# What does a nanobody need to hold archaeal SRP19?

Target, the signal recognition particle 19 kDa protein (SRP19) from Archaea: MRDHSKWVIWPEYLDARRSRKEGRRVPLNLAIPKPTIKEIIKSAKMLDLNPVYVEDKKYPKNWWASKGLVLVDKKASKEKILKMIAQKIRELRST

Starting binder, a nanobody: QVQLQESGGGLEQPGGSLRLSCATSGVPVSRLIVGWYRQAPGKQRELVATFYPRGMTDYADFVEGRFTISRDNAKNTVYLQMNGLRPEDTAVYYCHAVLKLGGSDGVEQYWGQGTQVTVSS

Folding the sequences together gives this model.
Amino acid sequence: MRDHSKWVIWPEYLDARRSRKEGRRVPLNLAIPKPTIKEIIKSAKMLDLNPVYVEDKKYPKNWWASKGLVLVDKKASKEKILKMIAQKIRELRST
Amino acid sequence: QVQLQESGGGLEQPGGSLRLSCATSGVPVSRLIVGWYRQAPGKQRELVATFYPRGMTDYADFVEGRFTISRDNAKNTVYLQMNGLRPEDTAVYYCHAVLKLGGSDGVEQYWGQGTQVTVSS
């Protein structure tokens, strides 16, 4: 059965180097420069959001820099989830 | 389009074993990210294990090496081998599949109907 139980999280949603027109969806003071898929997955796991990584087939040669997306549980609004993930990544980078 | 059917649940004793099956149809299973989730009464659904198209696997910490996810491409089926069962493993187990559509941000997600696993003392 087709389902929409997870939010799609693109790294650019959290990226401090992007304007909102370029895809950022969190306030600049919460955003992080160059967020990685690994950081999003680790943060989502710590928040109990059951992340699933979806690789971008357009860029399979460059897995270390590859784009992709992360699916996370809809445990809150997408805006709240994005802010929580961004804050968690900031915490991870400061330790 | 993609359909998932779980089977293999049942009643088991602590320390026992069960093998869950997720039969897939509509696309080759090798194109799917397939996961097992579980939900106990009154609790949130939680991810148990994931099998990625290229063969990588991932497990929740609570699995503690007791469960193994595997894929049989010829049978278009993903399995969860559950060993060392404990009462806290009692839940409905759901198969979940993700299909990445080409070219865009298109992602389709699918759930099965669930299979009950009960572990009683």
């Amino acid at each position: 059965m087709r389902d929409h139980s997870k939010w799609v999280i693109w790294p650019e949603y959290l990226d401090a180097r992007r304007s909102r027109k370029e895809g950022r969806r969190v306030p600049l003071n919460l955003a992080i420069p160059k967020p990685t898929i690994k950081e999003i997955i680790k943060s989502a796991k710590m928040l109990d959001l059951n992340p699933v990584y979806v690789e971008d087939k357009k860029y399979p040669k460059n897995w270390w820099a590859s784009k992709g997306l992360v699916l996370v549980d809809k445990k809150a609004s997408k805006e709240k989830i994005l802010k929580m993930i961004a804050q968690k990544i900031r915490e991870l980078r400061s330790t | 389009q993609v359909q998932l059917q779980e089977s293999g649940g049942g009643l088991e004793q602590p320390g026992g074993s069960l093998r869950l099956s997720c039969a897939t149809s509509g696309v080759p299973v090798s194109r799917l990210i397939v996961g097992w989730y579980r939900q106990a009464p009154g609790k949130q659904r939680e991810l148990v294990a994931t099998f990625y198209p290229r063969g990588m696997t991932d497990y929740a910490d609570f699995v503690e090496g007791r469960f193994t996810i595997s894929r049989d491409n010829a049978k278009n089926t993903v399995y969860l081998q559950m060993n060392g069962l404990r009462p806290e493993d009692t839940a409905v187990y759901y198969c979940h599949a993700v299909l990445k559509l080409g070219g865009s941000d298109g992602v389709e997600q699918y759930w099965g109907q669930g299979t009950q696993v009960t572990v009683s003392s």

SRP19 belongs to the signal recognition particle, which helps deliver newly made proteins to membranes. Both chains are numbered sequentially as shown, so the nanobody numbers follow no antibody scheme. All structures and binding outcomes here are computational estimates from predicted interfaces; nobody has measured them.

What does the site offer? Three target strands supply a mixed surface: K6 and V8; V52, Y53, V54 and E55; L69, L71 and D73. Around them lie the target's flexible start, M1 to S5, the loop residues W10, N50, D56, K57 and K58, and the helix residues E12 and K45. Greasy patches thus sit close to charges of both signs.

In the starting model, binder CDR1 and CDR2 face the V52 to E55 strand, with D58 forming a salt bridge to K45 and R54 another to E55. CDR3 covers L69, L71 and the target's first residues. Framework residues Y37, Q44, L47 and W111 add contacts at the edges.

Each mutant below is compared with the parent sequence, meaning the best design so far.

## 1. Y to I at position 52

Problem: Y52 sits in CDR2, facing the target strand. What follows from the mutation Y to I at position 52?

Solution: It is computed to be unfavorable, and the parent sequence stays. Y52 packs against target Y53 and its side chain hydrogen-bonds to the backbone there. I52 has no reliably modelled placement. A likely reason is that isoleucine has no hydroxyl to keep that bond.

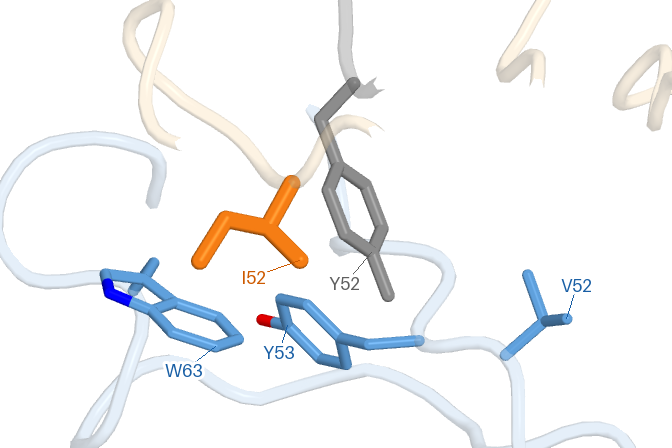
The mutation Y to I at position 52 near target V52, Y53 and W63, with the old side chain gray, the new one orange and the target's residues blue. The close-ups each come from a single predicted structure, whose polar contacts are dashed; the text goes by what most predictions agree on, which may be fewer bonds.

## 2. I to V at position 33, with Y to H at position 110

Problem: Two mutations arrive together: I to V at position 33, in CDR1, and Y to H at position 110, in CDR3. How does the pair fare?

Solution: The pair is computed to be favorable and becomes the new parent sequence. I33 packs on target V52 and V54; the smaller V33 touches that strand only lightly. Y110 packs on M1 and R2, whereas H110 holds no steady contact. Elsewhere, binder R45 and W111 gain contacts with H4, while V107 loses L71. The contacts don't show which mutation helps.

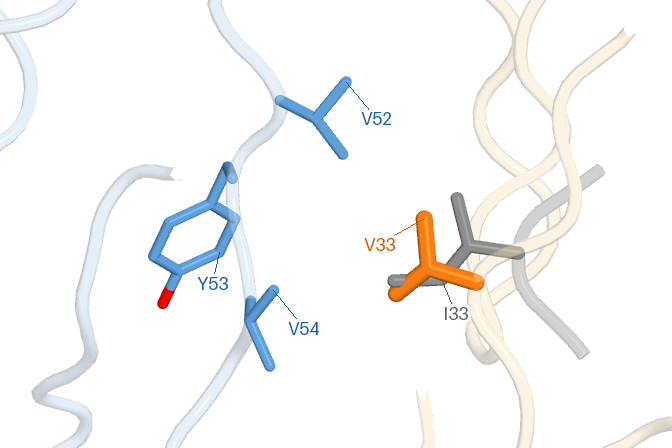
The mutation I to V at position 33 beside target V52, Y53 and V54.

## 3. Q to R at position 109

Problem: Q109, in CDR3, lies against the target's K6 strand. What does Q to R at position 109 do?

Solution: This one is computed to be strongly unfavorable, so the parent sequence is unchanged. Q109 packs on S5, K6 and L71, and its side chain hydrogen-bonds to the backbone of K6. The model gives R109 no dependable position. Positive arginine probably sits poorly beside positive K6.

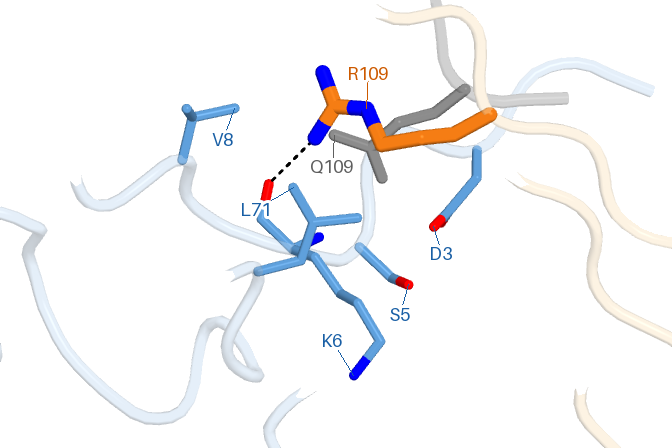
The mutation Q to R at position 109 near target D3, S5, K6, V8 and L71.

## 4. K to L at position 100

Problem: K100 reaches from CDR3 across a mostly greasy patch. Would a greasy side chain, K to L at position 100, suit it?

Solution: The mutant is computed to be unfavorable and is not carried forward. K100 packs on W10, V54, D56 and L69; L100 keeps only V54 and D56. Leucine is shorter than lysine, which may explain the lost reach.

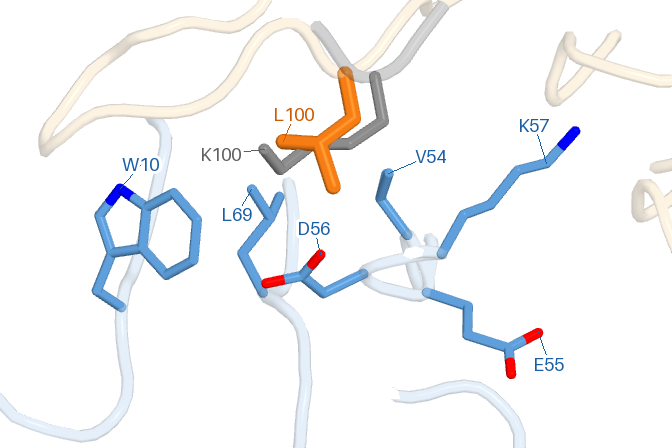
The mutation K to L at position 100 near target W10, V54, E55, D56, K57 and L69.

## 5. V to F at position 33

Problem: V33 in CDR1 lightly touches the target's V52, Y53 and V54. Does V to F at position 33 fill the space better?

Solution: No: it is computed to be highly unfavorable, and the parent sequence remains. The light contacts of V33 give way to a phenylalanine that the model cannot place with confidence. The likeliest objection is size, since the new ring is much bulkier than valine.

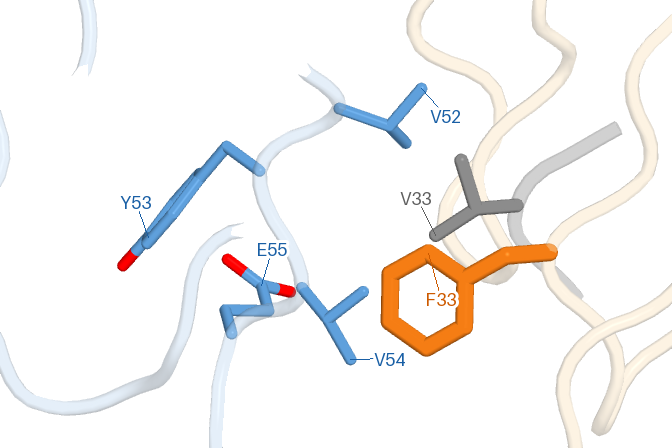
The mutation V to F at position 33 near target V52, Y53, V54 and E55.

## 6. T to E at position 50

Problem: T50, in CDR2, just grazes target V52. What does the mutation T to E at position 50 bring?

Solution: A large loss, by computation: the mutation is strongly unfavorable and the parent sequence holds. T50 contributes little contact of its own, but E50 ends up without a trustworthy placement. A charged side chain next to greasy V52 is a plausible cause.

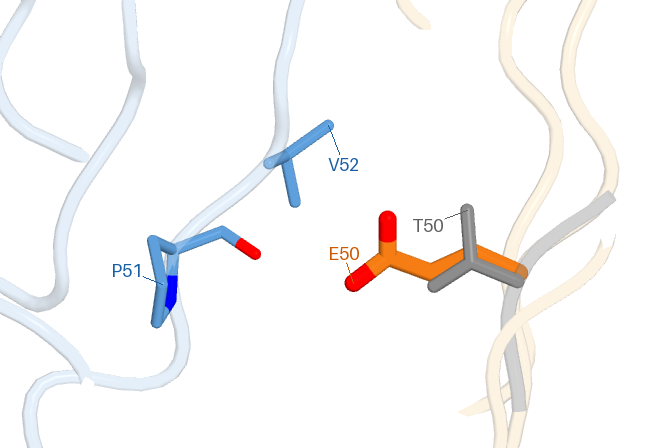
The mutation T to E at position 50 near target P51 and V52.

## 7. Y to R at position 52

Problem: Back to CDR2, where Y52 meets target Y53. Can a long, charged side chain, Y to R at position 52, take over?

Solution: The swap is computed to be unfavorable, so Y52 stays in the parent sequence. R52 still packs on Y53, but the side-chain hydrogen bond to the Y53 backbone is gone. Packing alone, it seems, does not make up for that bond.

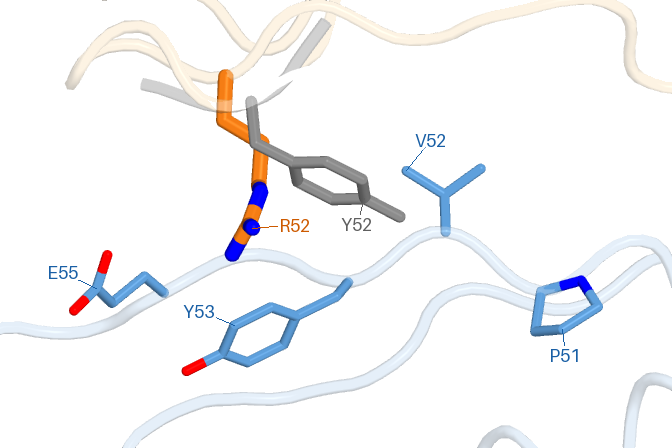
The mutation Y to R at position 52 near target P51, V52, Y53 and E55.

## 8. D to E at position 105

Problem: D105, in CDR3, lies near target V8, W10 and Y13. Does one more carbon, D to E at position 105, matter?

Solution: It is computed to be neutral, neither favorable nor unfavorable, and the parent sequence is kept. D105 makes only faint contacts, and E105 makes no steady ones. The charge is the same, and there was little contact to lose.

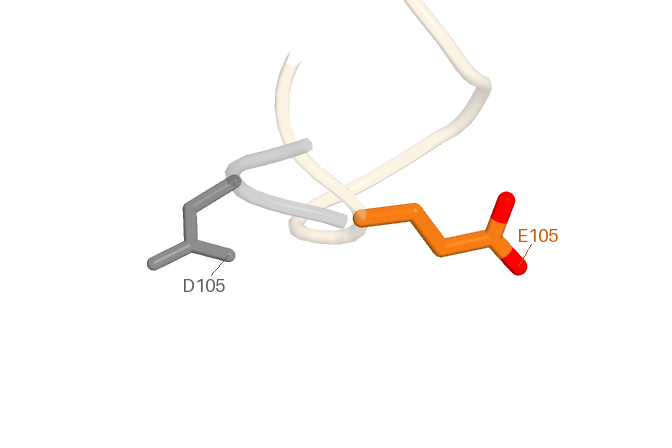
The mutation D to E at position 105, with the old binder laid onto the new pose and no target residue close enough to be drawn.

## 9. D to Y at position 58

Problem: D58, in CDR2, faces K45 on a target helix. What happens with D to Y at position 58?

Solution: The result is computed to be very unfavorable, and the mutation is dropped. D58 forms a salt bridge with K45. Tyrosine has no negative charge to offer this lysine, and Y58 is not placed reliably. Losing the charge pair is the simplest explanation.

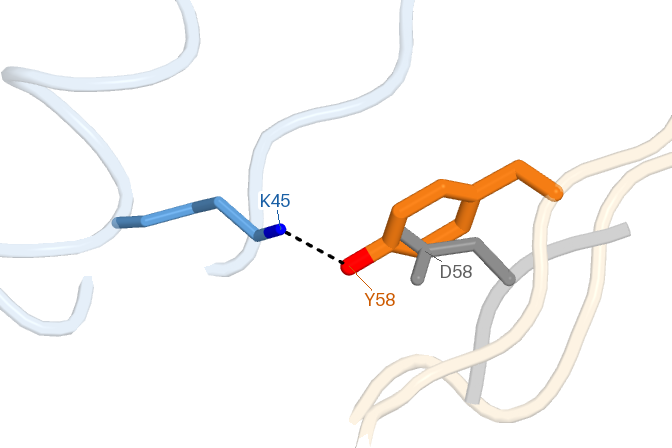
The mutation D to Y at position 58 near target K45.

## 10. G to S at position 103

Problem: G103 is a small residue in CDR3. Does adding a polar side chain, G to S at position 103, change anything?

Solution: Hardly: the mutant is computed to be on a par with the parent sequence, which stays. Neither G103 nor S103 holds a steady contact with the target, so a flat result is unsurprising.

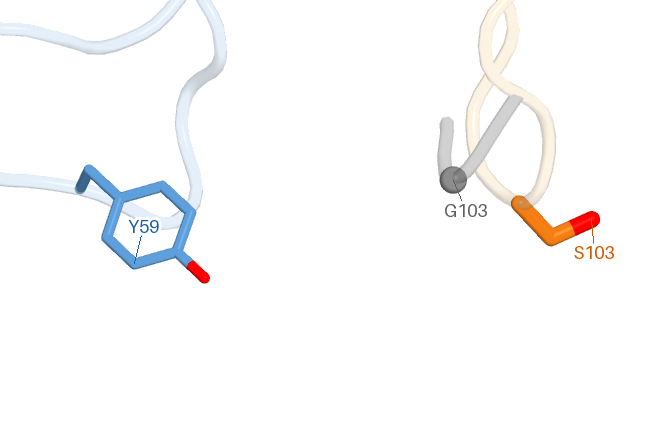
The mutation G to S at position 103 near target Y59.

## 11. Y to W at position 52

Problem: Y52 packs on target Y53. Is a larger aromatic, Y to W at position 52, an acceptable substitute?

Solution: It is computed to be strongly unfavorable, and the parent sequence is retained. W52 has no confident placement, so neither the packing nor the hydrogen bond of Y52 can be counted on. Tryptophan is aromatic but bulkier and lacks the hydroxyl; either difference could be to blame.

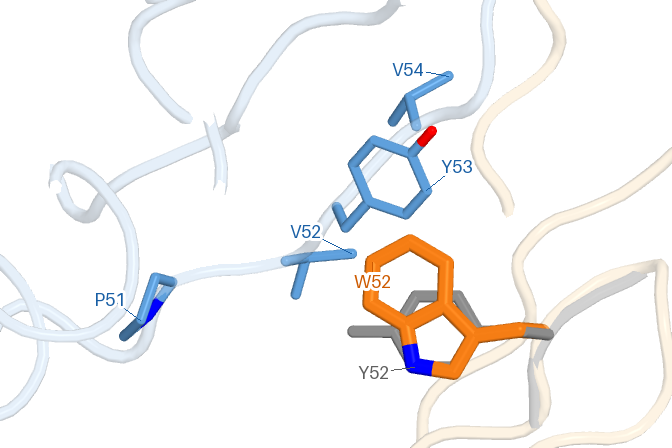
The mutation Y to W at position 52 near target P51, V52, Y53 and V54, with the variant laid onto the earlier design's pose.

## 12. Q to E at position 109

Problem: Q109 packs on target S5, K6 and L71. What does a negative charge do here, with Q to E at position 109?

Solution: The mutation is computed to be favorable, and E109 enters the parent sequence. Its side chain hydrogen-bonds to S5 and to the backbone of S5 and K6, and it packs on D3, S5 and K6. The gain comes despite lost contacts from binder R45, V107 and W111. Negative glutamate probably suits positive K6, though no salt bridge is modelled.

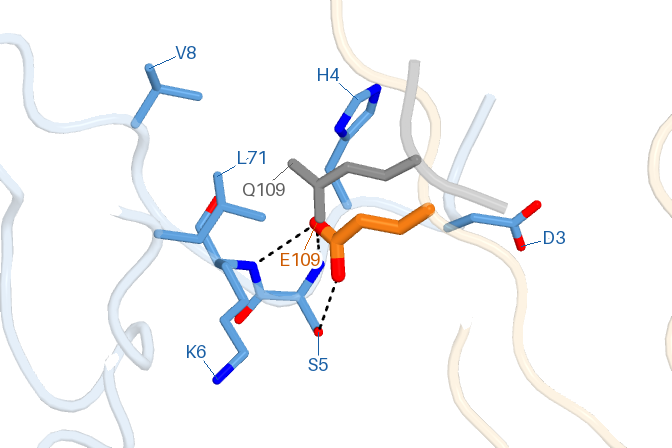
The mutation Q to E at position 109 near target D3, H4, S5, K6, V8 and L71.

## 13. K to V at position 100

Problem: K100 now packs on target V54 and L69. Does a compact, greasy residue, K to V at position 100, serve as well?

Solution: It does not, by computation: the mutant is unfavorable and the parent sequence stands. V100 keeps V54 but loses L69. Valine is much shorter than lysine, so reduced reach is again a reasonable inference.

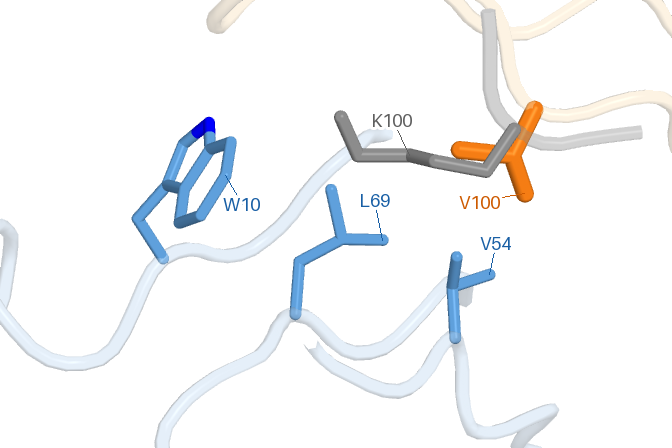
The mutation K to V at position 100 near target W10, V54 and L69.

## 14. R to A at position 31, with Y to F at position 52

Problem: R31, in CDR1, sits near target K57, a like charge. What if R to A at position 31 is combined with Y to F at position 52?

Solution: Together they are computed to be markedly unfavorable, and neither is carried forward. A31 makes no steady contact. F52 still packs on Y53 but loses the hydrogen bond to its backbone, which may contribute. Binder Y37 gains packing on N50. Removing the like charge brings no visible rescue, but the two effects cannot be separated.

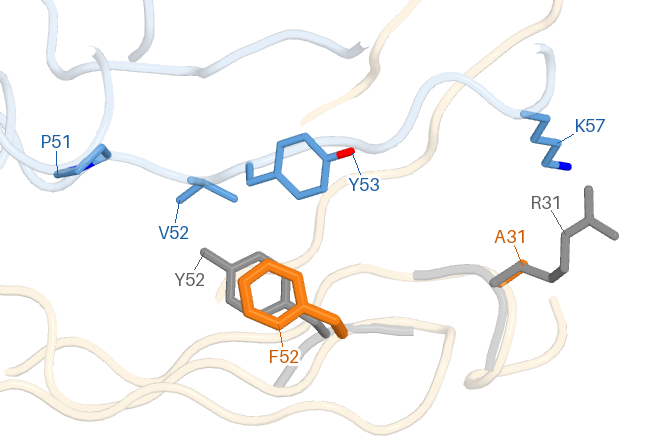
The mutations Y to F at position 52 and R to A at position 31 near target P51, V52, Y53 and K57.

## 15. D to R at position 105

Problem: D105 barely meets target W10. What does reversing its charge do, with D to R at position 105?

Solution: The reversal is computed to be favorable, and R105 joins the parent sequence. The new side chain packs on W10 and forms a salt bridge with E12. Binder V107 also gains packing on L69 and L71. Opposite charges meeting at E12 probably account for much of the change.

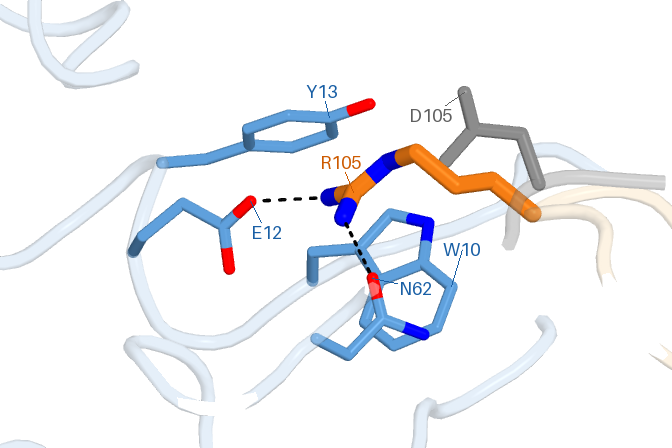
The mutation D to R at position 105 near target W10, E12, Y13 and N62.

## 16. R to G at position 105, with E to Q at position 109

Problem: Two CDR3 positions change at once: R to G at position 105 and E to Q at position 109. Where does that leave the binder?

Solution: The double mutant is computed to be unfavorable, so the parent sequence is kept. G105 has no side chain to hold W10 or E12. Q109 regains L71 but loses its hydrogen bonds to D3 and S5, keeping the one to the K6 backbone. Both losses are plausible causes, in unknown shares.

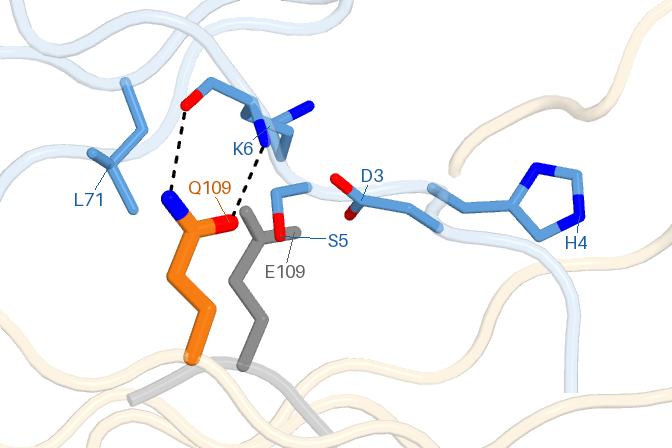
The mutation E to Q at position 109 near target D3, H4, S5, K6 and L71.

## 17. R to Y at position 105

Problem: R105 meets both an aromatic residue, W10, and an acid, E12. Can an aromatic side chain, R to Y at position 105, do the job?

Solution: It is computed to be unfavorable, and R105 remains. Y105 makes no steady contact, and binder K100 loses its packing on L69. Tyrosine lacks the positive charge that pairs with E12, which is the likeliest reason.

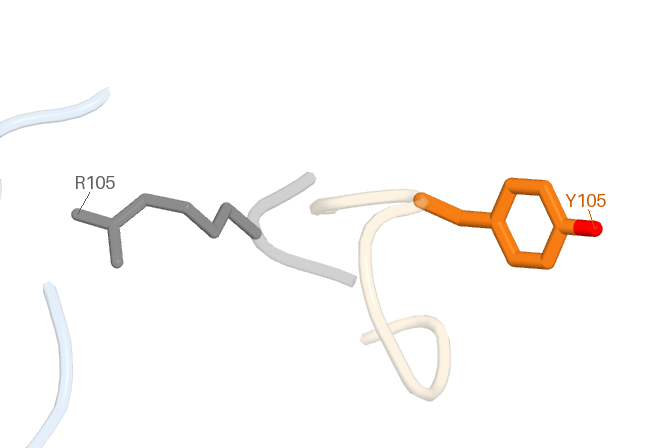
The mutation R to Y at position 105, with the old binder laid onto the new pose and no target residue close enough to be drawn.

## What this target wants from a binder

The best design carries V33, R105, E109 and H110, and is computed to be far more favorable than the starting binder: QVQLQESGGGLEQPGGSLRLSCATSGVPVSRLVVGWYRQAPGKQRELVATFYPRGMTDYADFVEGRFTISRDNAKNTVYLQMNGLRPEDTAVYYCHAVLKLGGSRGVEEHWGQGTQVTVSS

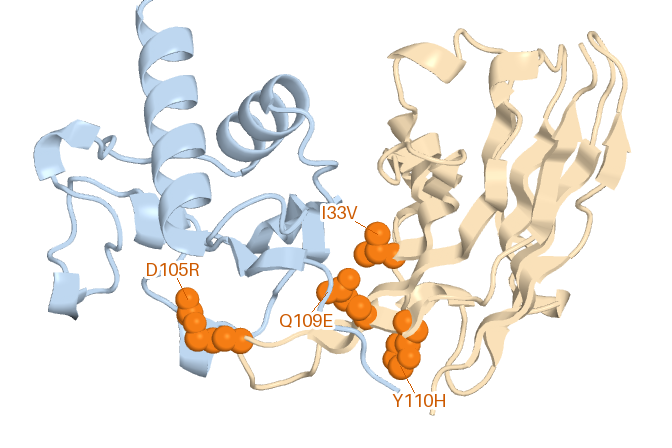
The whole final complex, with the target pale blue, the binder pale orange and the side chains that differ from the start shown as orange spheres.

What do the predictions favor? At position 52, they favor tyrosine, which packs on target Y53 and hydrogen-bonds to its backbone. I, R and W all fare worse, as does F, though F was tested only alongside R31A. At position 58, an acid facing K45 looks important, since tyrosine there costs a great deal.

In CDR3, position 105 favors a positive side chain that can reach E12 and W10; aspartate, glutamate and tyrosine don't provide that. Position 109 favors glutamate beside S5 and K6, and arginine is the choice to avoid. Position 100 favors a long lysine over the shorter L or V, even on a largely greasy patch.

Near V52, restraint pays: F at position 33 and E at position 50 are both predicted to be costly. Whether V33 itself improves on I33 stays open, because it arrived with H110. Position 103 tolerates serine with little predicted change.

Other modelled contacts, such as R54 with E55, or V98 and V107 on the L69 and L71 patch, look useful but were never varied. The general lesson is to match charge to charge, keep side chains modest where the strand is close, and preserve specific hydrogen bonds before adding bulk.